# Side-chain swaps in a nanobody against an endonuclease

The surface this nanobody covers runs from the end of a helix into the loop that follows it, with a short stretch of strand alongside. It belongs to an endonuclease from the Bacteroidota/Chlorobiota group, and the sequence may be just one domain of that protein. All structures and binding outcomes here come from computer prediction, not from measurement.

Target sequence: MPYYVYITTNPGRSTLFIGMSDNLCEQLNEHYKNRGDRQTFPGRYYCYKLIYYETYKTAQKAIEREKELKKWSHKKKKTLIENENPQWEFINYL

Starting nanobody: QVQLQESGGGLVQAGGSLRLSCAGSGRTSGISSMAWFRQAPGKEREFVSSIRLSGGTTVYRDSVKGRFTIARDNAANAVYLQMNSLKPEDTAVYYCAAFGPRFLGRYWGQGTQVTVSS

Predicted starting complex, target first:
């Protein structure tokens, strides 16, 4: 069972959210259901569209990577996405 | 299993133009998009432009919008990068890349040097 470190964005691709989950499909459904909920960042900024993910065998490695990505500038996160998903395609299936 | 070969690089004066080509060979049926990246000495490789082979949707880095155009040649299995109004900051090795669906499979060419003199 993999652990996911992932990046979601709003439909306009202007705002990025970094998250971690052991069930990415359920997590994405939660982001979608919570759109507009100002109490969470992904809800407030409508970051329910998946554009990038990595998998890890252990929670510890996923946690470390999530912390690393959250420290990155927007430009650095954008570069990571461009290197692997240069079309910024939304990933609708896992 | 997919080979990419870039051509069209060279030396050009600032304000000039170059057209890069990328020809793909091998098993290209699994490729969904193609892109150009560049790497200047001492810098990390950076995205320049991409094109989706189905439908032709294009993406550009902000610093090249309006100056560079990516296009697919329907008659040949090739992708082009038309580079206009070149600046010394555009000096780099330009790499062609091909991507499978859902960023599965990634292939790189060997690169072509572009040098823009002031």

Residues are numbered sequentially along each chain, not by an antibody scheme. The nanobody's three binding loops are CDR1, CDR2 and CDR3. Each mutant is made from the best design so far and compared with it, beginning with the starting nanobody.

## Arg52Tyr

What happens when tyrosine replaces Arg52 in the binder's CDR2? The arginine rests against target Gln87 and forms a salt bridge with Glu89. The mutant is a far poorer predicted binder, with no reliable placement on the target. Tyrosine has no positive charge to offer Glu89, and its rigid ring may fit badly where a flexible chain lay.

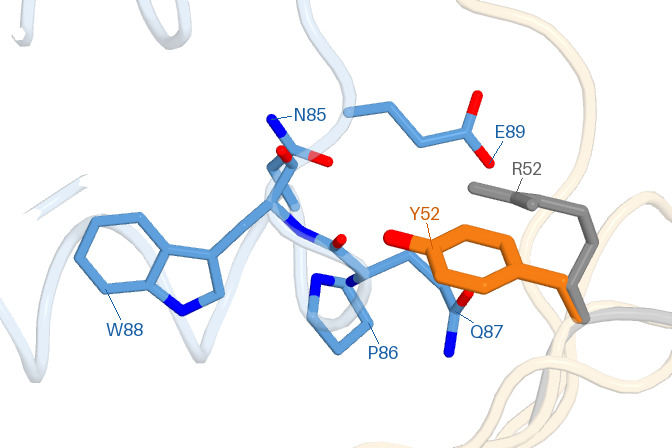
Arg52Tyr overlaid on the earlier pose near target Gln87 and Glu89, with the old side chain gray, the new one orange and target residues blue. Throughout, dashed lines are the polar contacts of just the one model drawn; some don't hold up in repeat predictions, and the text doesn't count them.

## Phe99Gly and Arg102Asp

How does CDR3 respond to glycine at 99 and aspartate at 102? Phe99 lies against target Glu84 and Pro86, while Arg102 hydrogen-bonds to the backbone of Tyr93 and touches Leu94. Predicted binding is much weaker, and the complex has no clear arrangement. Losing the ring and reversing the charge could each do harm, but their effects cannot be separated.

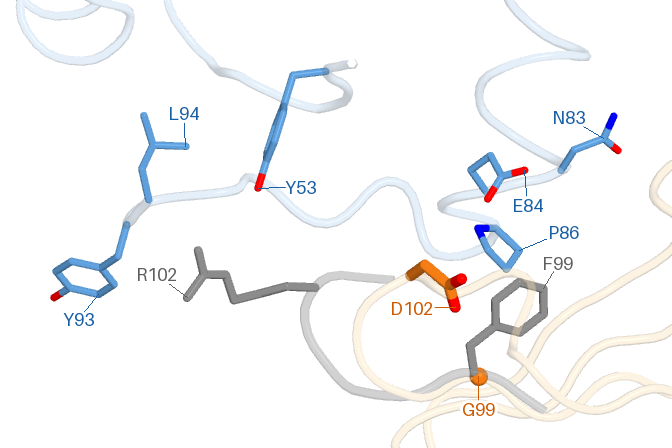
Phe99Gly and Arg102Asp overlaid on the earlier pose near target Glu84, Pro86, Tyr93 and Leu94.

## Phe99Tyr

What does adding a hydroxyl to binder Phe99 do? The ring sits against target Glu84 and Pro86. The swap is predicted to stabilize the complex, and this mutant becomes the best design so far. Tyr99 keeps the Pro86 contact and, in place of touching Glu84, hydrogen-bonds to the backbone of Asn83. Binder Arg102 also comes to lean on target Tyr93. The likely benefit is a polar anchor added without giving up the ring.

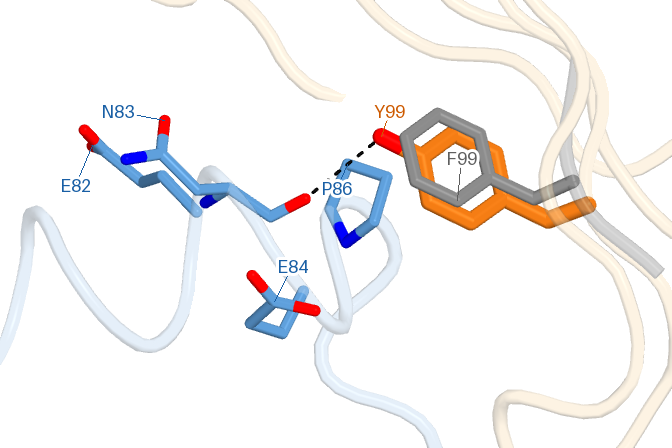
Phe99Tyr beside target Asn83, Glu84 and Pro86.

## Ser50Thr

How does threonine compare with Ser50 in CDR2? The serine nestles against target Pro86 and hydrogen-bonds to its backbone, and it bonds to Gln87 through both its own backbone and its side chain. The predicted effect is negative, and the mutant's position is uncertain. Threonine keeps the hydroxyl, so its extra methyl group probably crowds a tight spot.

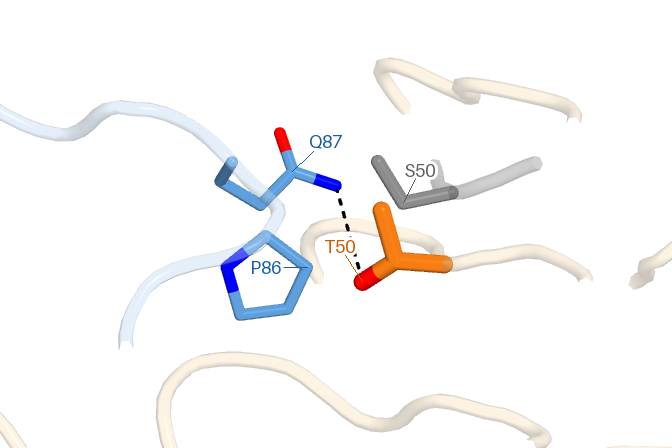
Ser50Thr beside target Pro86 and Gln87.

## Thr57Lys and Arg106Ile

What follows from lysine at 57 in CDR2 and isoleucine at 106 in CDR3? The backbone of Thr57 hydrogen-bonds to target Gln87. Arg106 bonds to the backbone of Asn83 and makes a salt bridge with Glu84. The pair is predicted to destabilize the complex severely, leaving no dependable pose. Isoleucine can make neither of the arginine's bonds, which is a plausible cause, though Lys57 may contribute.

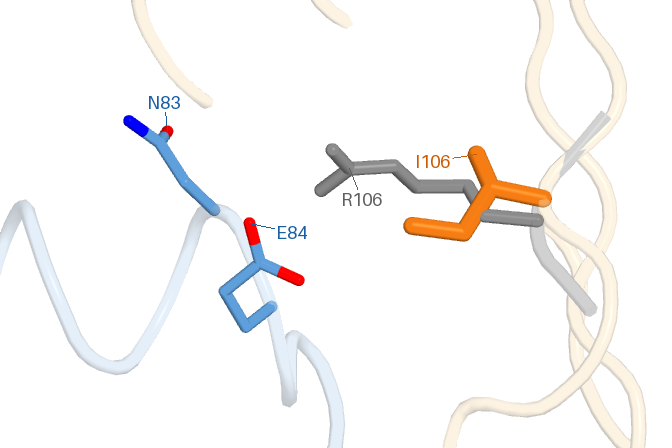
Arg106Ile beside target Asn83 and Glu84.

## Arg102Tyr

How does the binder fare with tyrosine in place of Arg102? This CDR3 arginine leans on target Tyr93 and hydrogen-bonds to its backbone. Predicted binding is far weaker, and the nanobody finds no convincing seat. A broad, stiff ring may be hard to accommodate along this stretch of the target.

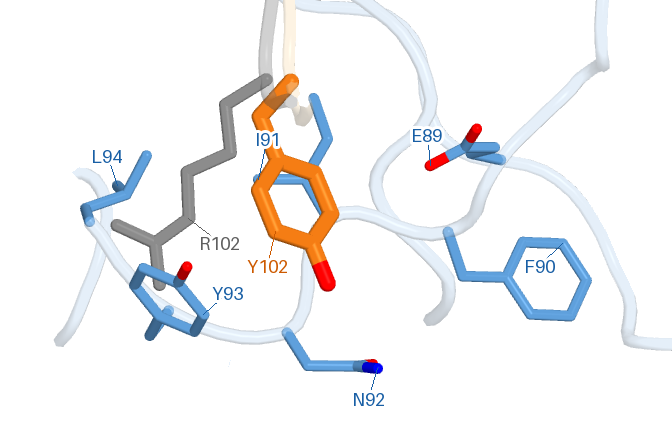
Arg102Tyr near target Ile91, Tyr93 and Leu94.

## Phe103Val

What if Phe103 in CDR3 becomes valine? In the best design so far, the ring touches target Asn85. The valine mutant is a poorer predicted binder, and its contacts cannot be read with confidence. Valine is short and branches right next to the backbone, so it may not reach the surface that the ring covers.

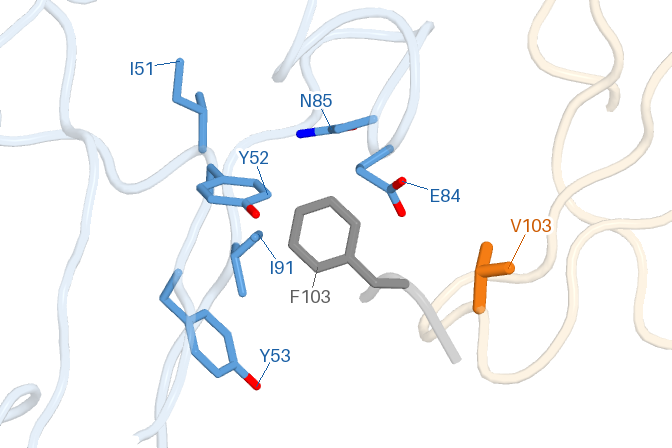
Phe103Val near target Tyr52, Tyr53, Glu84, Asn85 and Ile91.

## Tyr99Leu

What does leucine do at binder position 99? Tyr99 rests on target Pro86 and bonds to the backbone of Asn83. The predicted effect is strongly negative, with no well-defined complex. Leucine is hydrophobic but lacks both the hydroxyl and the flat face. Aromatic rings often sit well against proline, which may be what is missing.

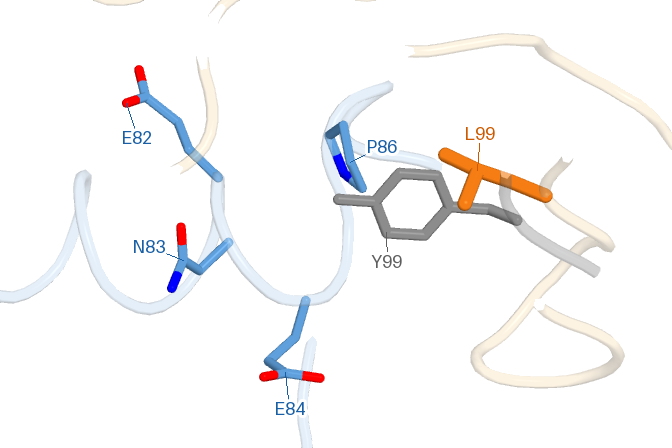
Tyr99Leu beside target Asn83 and Pro86.

## Ser50Asn and Tyr99Phe

What comes of asparagine at binder position 50 together with phenylalanine at 99? Ser50 hydrogen-bonds to target Pro86 and Gln87, and Tyr99 spans Pro86 and the Asn83 backbone. This mutant is a much poorer predicted binder and cannot be placed reliably. Phe99 gives up the hydroxyl's bond, but the starting design holds a pose with that residue, so the bulkier Asn50 probably adds to the damage.

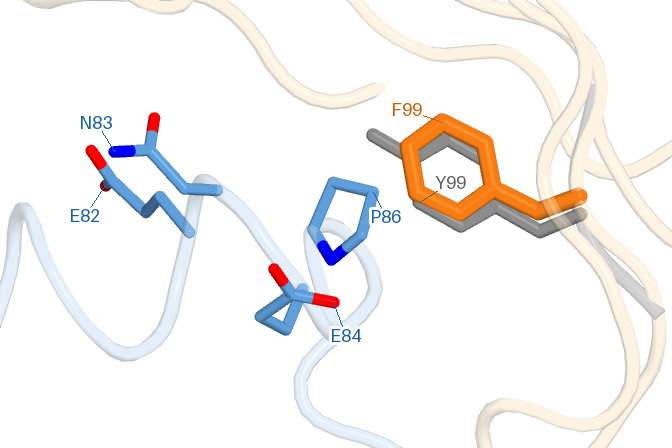
Tyr99Phe beside target Asn83, Glu84 and Pro86.

## Val59Gly

What happens when Val59 in CDR2 becomes glycine? The valine lies against target Gln87. Predicted binding is much weaker, and the pose becomes uncertain. Glycine removes the side chain that flanks Gln87, and its flexibility may also loosen this part of the binder.

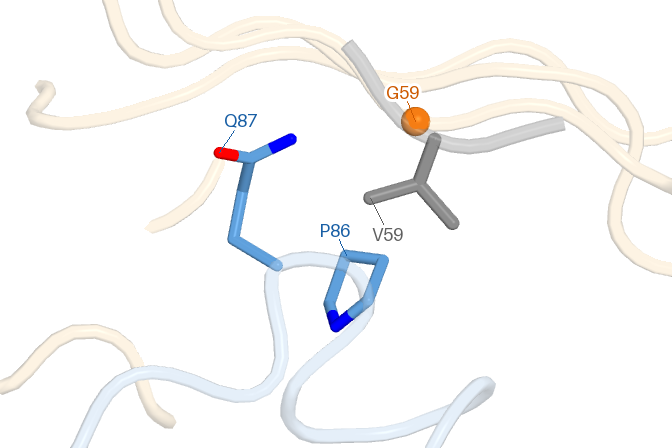
Val59Gly beside target Pro86 and Gln87.

## Tyr99Asn

How does asparagine perform in place of binder Tyr99? The tyrosine touches target Pro86 and bonds to the Asn83 backbone. The swap is predicted to destabilize the complex greatly, and no trustworthy arrangement emerges. Asparagine can donate a hydrogen bond, but it is probably too short to reach the same partner and has no ring to lay on the proline.

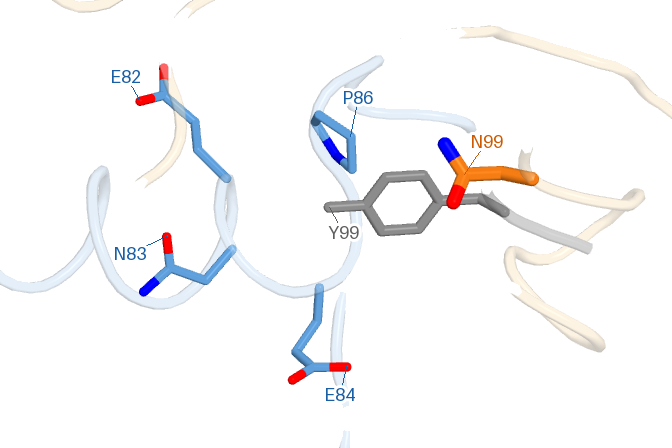
Tyr99Asn beside target Asn83 and Pro86.

## Ile51Ser

What is the effect of serine at position 51 in CDR2? Ile51 only grazes target Gln87. The mutant is a poorer predicted binder. Ser51 grazes Gln87 just as lightly, while binder Arg52 gains a backbone hydrogen bond to Gln87 and closer contact with Glu89. These contacts do not explain the loss. The isoleucine may instead help support the nanobody's own fold.

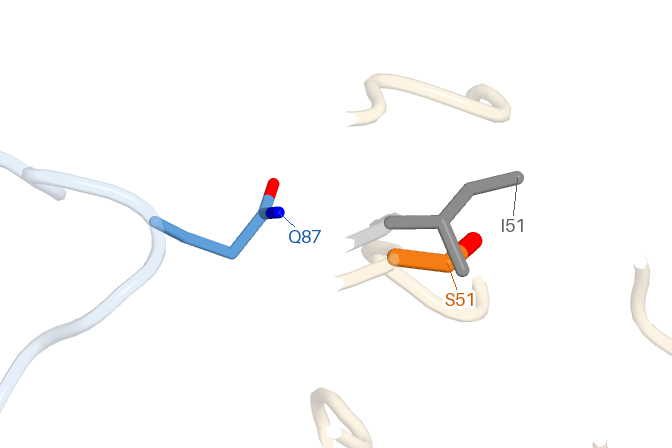
Ile51Ser near target Gln87.

## Ile51Leu and Arg52Lys

What do leucine at 51 and lysine at 52 do to CDR2? Ile51 brushes target Gln87, while Arg52 lies against it and pairs with Glu89. Predicted binding is about the same, and the best design so far stays in place. Leu51 remains at the margin. Lys52 keeps the salt bridge and touches both Gln87 and Glu89. The pair preserves hydrophobic bulk and positive charge, which seems to be enough.

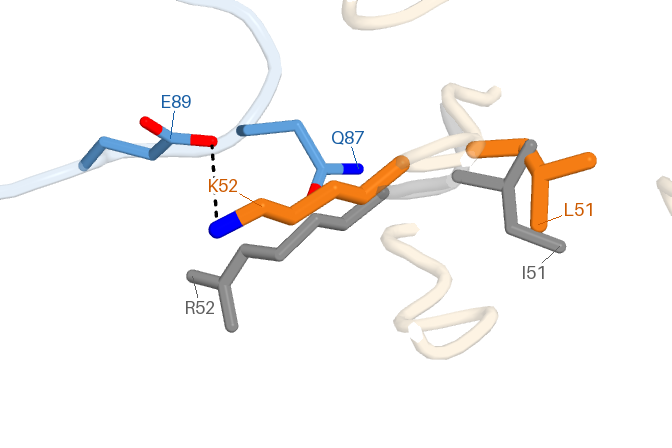
Ile51Leu and Arg52Lys beside target Gln87 and Glu89.

## Ser50Arg and Ile51Val

How do arginine at 50 and valine at 51 affect the binder? Ser50 hydrogen-bonds to target Pro86 and Gln87, whereas Ile51 scarcely reaches Gln87. The predicted effect is sharply negative, with no settled pose. A long arginine in the serine's small space is the likelier cause, although neither swap is tested alone.

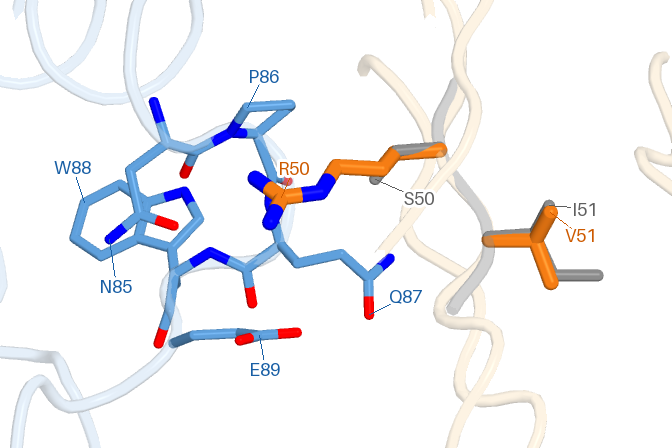
Ser50Arg and Ile51Val overlaid on the earlier pose near target Pro86 and Gln87.

## Arg102Val and Leu104Arg

What happens with valine at 102 and arginine at 104 in CDR3? Arg102 leans on target Tyr93 and bonds to its backbone, and Leu104 has no lasting contact with the target. Predicted binding is stronger, so both swaps join the best design so far. Val102 touches Asn85 and Ile91 and hydrogen-bonds to Tyr93 through its own backbone. Arg104 makes no lasting contact either. A compact hydrophobic side chain may suit the patch around Ile91, but Arg104 could act indirectly, so the credit belongs to the pair.

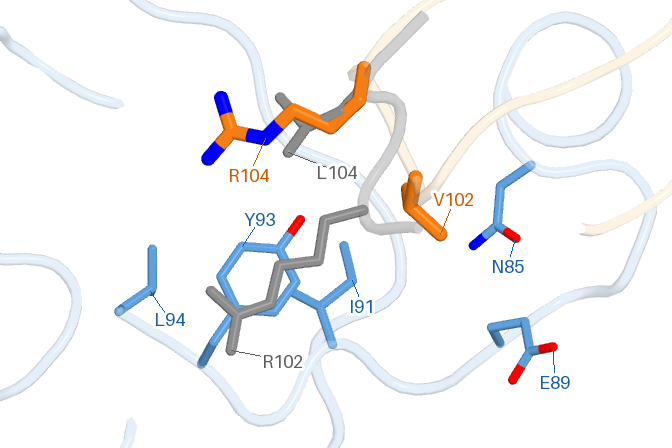
Arg102Val and Leu104Arg near target Asn85, Ile91 and Tyr93.

## Phe103Leu

How does leucine compare with binder Phe103? The ring now sits among target Tyr52, Tyr53, Glu84 and Ile91. The mutant is a better predicted binder and becomes the best design so far. Leu103 touches the same residues, while Val102 loses its backbone bond to Tyr93, so the contacts alone do not account for the gain. Leucine may fit the space more comfortably than a ring while reaching farther than valine.

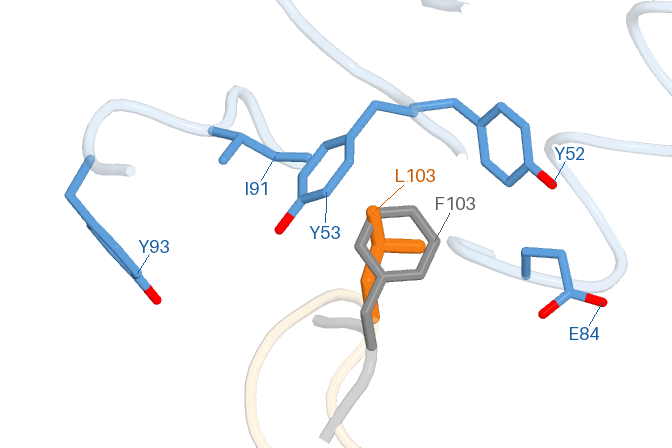
Phe103Leu among target Tyr52, Tyr53, Glu84 and Ile91.

## Val59Ser and Leu103Ile

What results from serine at binder position 59 and isoleucine at 103? Val59 flanks target Gln87, and Leu103 contacts Tyr52, Tyr53, Glu84 and Ile91. The swaps are predicted to destabilize the complex badly, and its geometry is left in doubt. Serine offers Gln87 less surface, and isoleucine branches next to the backbone, as valine does. Either could be responsible.

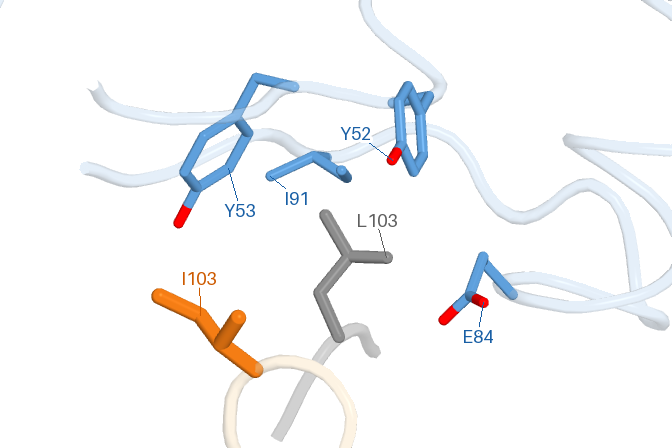
Leu103Ile overlaid on the earlier pose near target Tyr52, Tyr53, Glu84 and Ile91.

## Ala35Ile and Tyr99Gly

What if Ala35 in CDR1 becomes isoleucine and Tyr99 in CDR3 becomes glycine? Both touch target Pro86, and the tyrosine also bonds to the Asn83 backbone. Predicted binding is far weaker, with no credible placement. Added bulk at 35 apparently cannot make up for the missing ring, and it may itself crowd the proline.

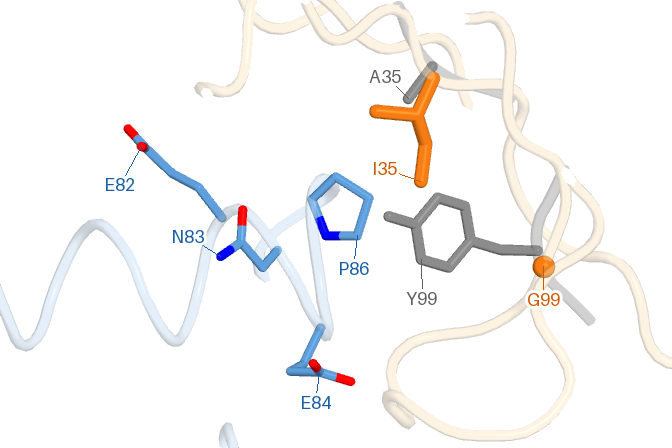
Ala35Ile and Tyr99Gly overlaid on the earlier pose near target Asn83 and Pro86.

## Ser50Asp

How does aspartate behave in place of binder Ser50? The serine hydrogen-bonds to the backbone of target Pro86 and to Gln87. The mutant is a far poorer predicted binder, and its pose is unresolved. Aspartate is larger, and when charged it cannot donate a hydrogen bond to a backbone carbonyl. As with the other replacements here, lack of room is a likely factor.

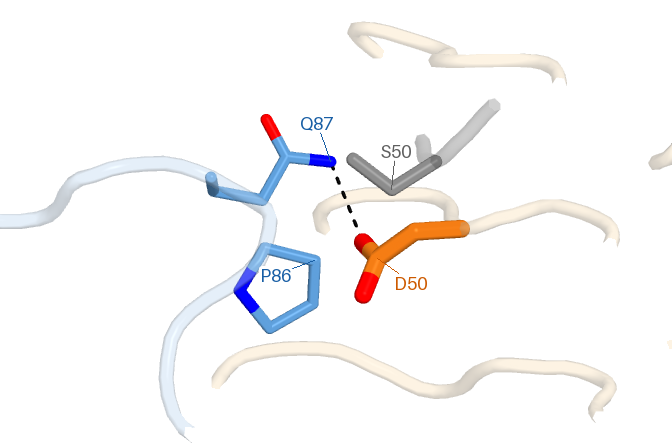
Ser50Asp beside target Pro86 and Gln87.

## The resulting design

The best design overall carries Phe99Tyr, Arg102Val, Phe103Leu and Leu104Arg, all in CDR3. It is a far better predicted binder than the starting nanobody, though its modelled interface is only moderately certain.

Final sequence: QVQLQESGGGLVQAGGSLRLSCAGSGRTSGISSMAWFRQAPGKEREFVSSIRLSGGTTVYRDSVKGRFTIARDNAANAVYLQMNSLKPEDTAVYYCAAYGPVLRGRYWGQGTQVTVSS

The framework also contributes in this model. Binder Phe37 touches target Asn83, Phe47 rests on Glu82 and Pro86, and Asp62 forms a salt bridge with Lys78.

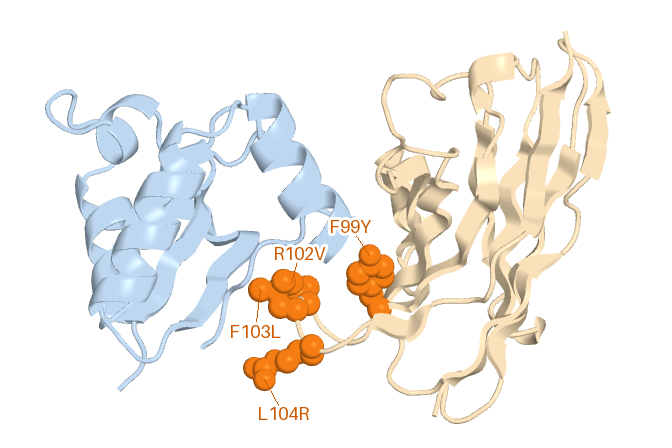
The final complex, with the target pale blue, the binder pale orange and the side chains that differ from the start as orange spheres.

## What this target wants from a binder

The predictions favor a close fit around target Pro86 and Gln87. On the binder, that means serine at 50, valine at 59 and an aromatic ring at 99, preferably tyrosine, which also reaches the Asn83 backbone. Ala35 and the backbone of Thr57 complete this part of the modelled interface.

On either side, the favored designs set positive charges against the target's glutamates. Arginine or lysine at 52 pairs with Glu89, and Arg106 pairs with Glu84, although 106 is never varied alone. Near target Ile91, the predictions favor leucine at 103 and valine at 102, the latter tested only alongside Arg104. Binder position 51 seems to need hydrophobic bulk despite hardly meeting the target.

The same predictions argue against enlarging Ser50, removing the ring at 99, shrinking Val59, making 51 small and polar, placing tyrosine at 52 or 102, or using valine, and possibly isoleucine, at 103.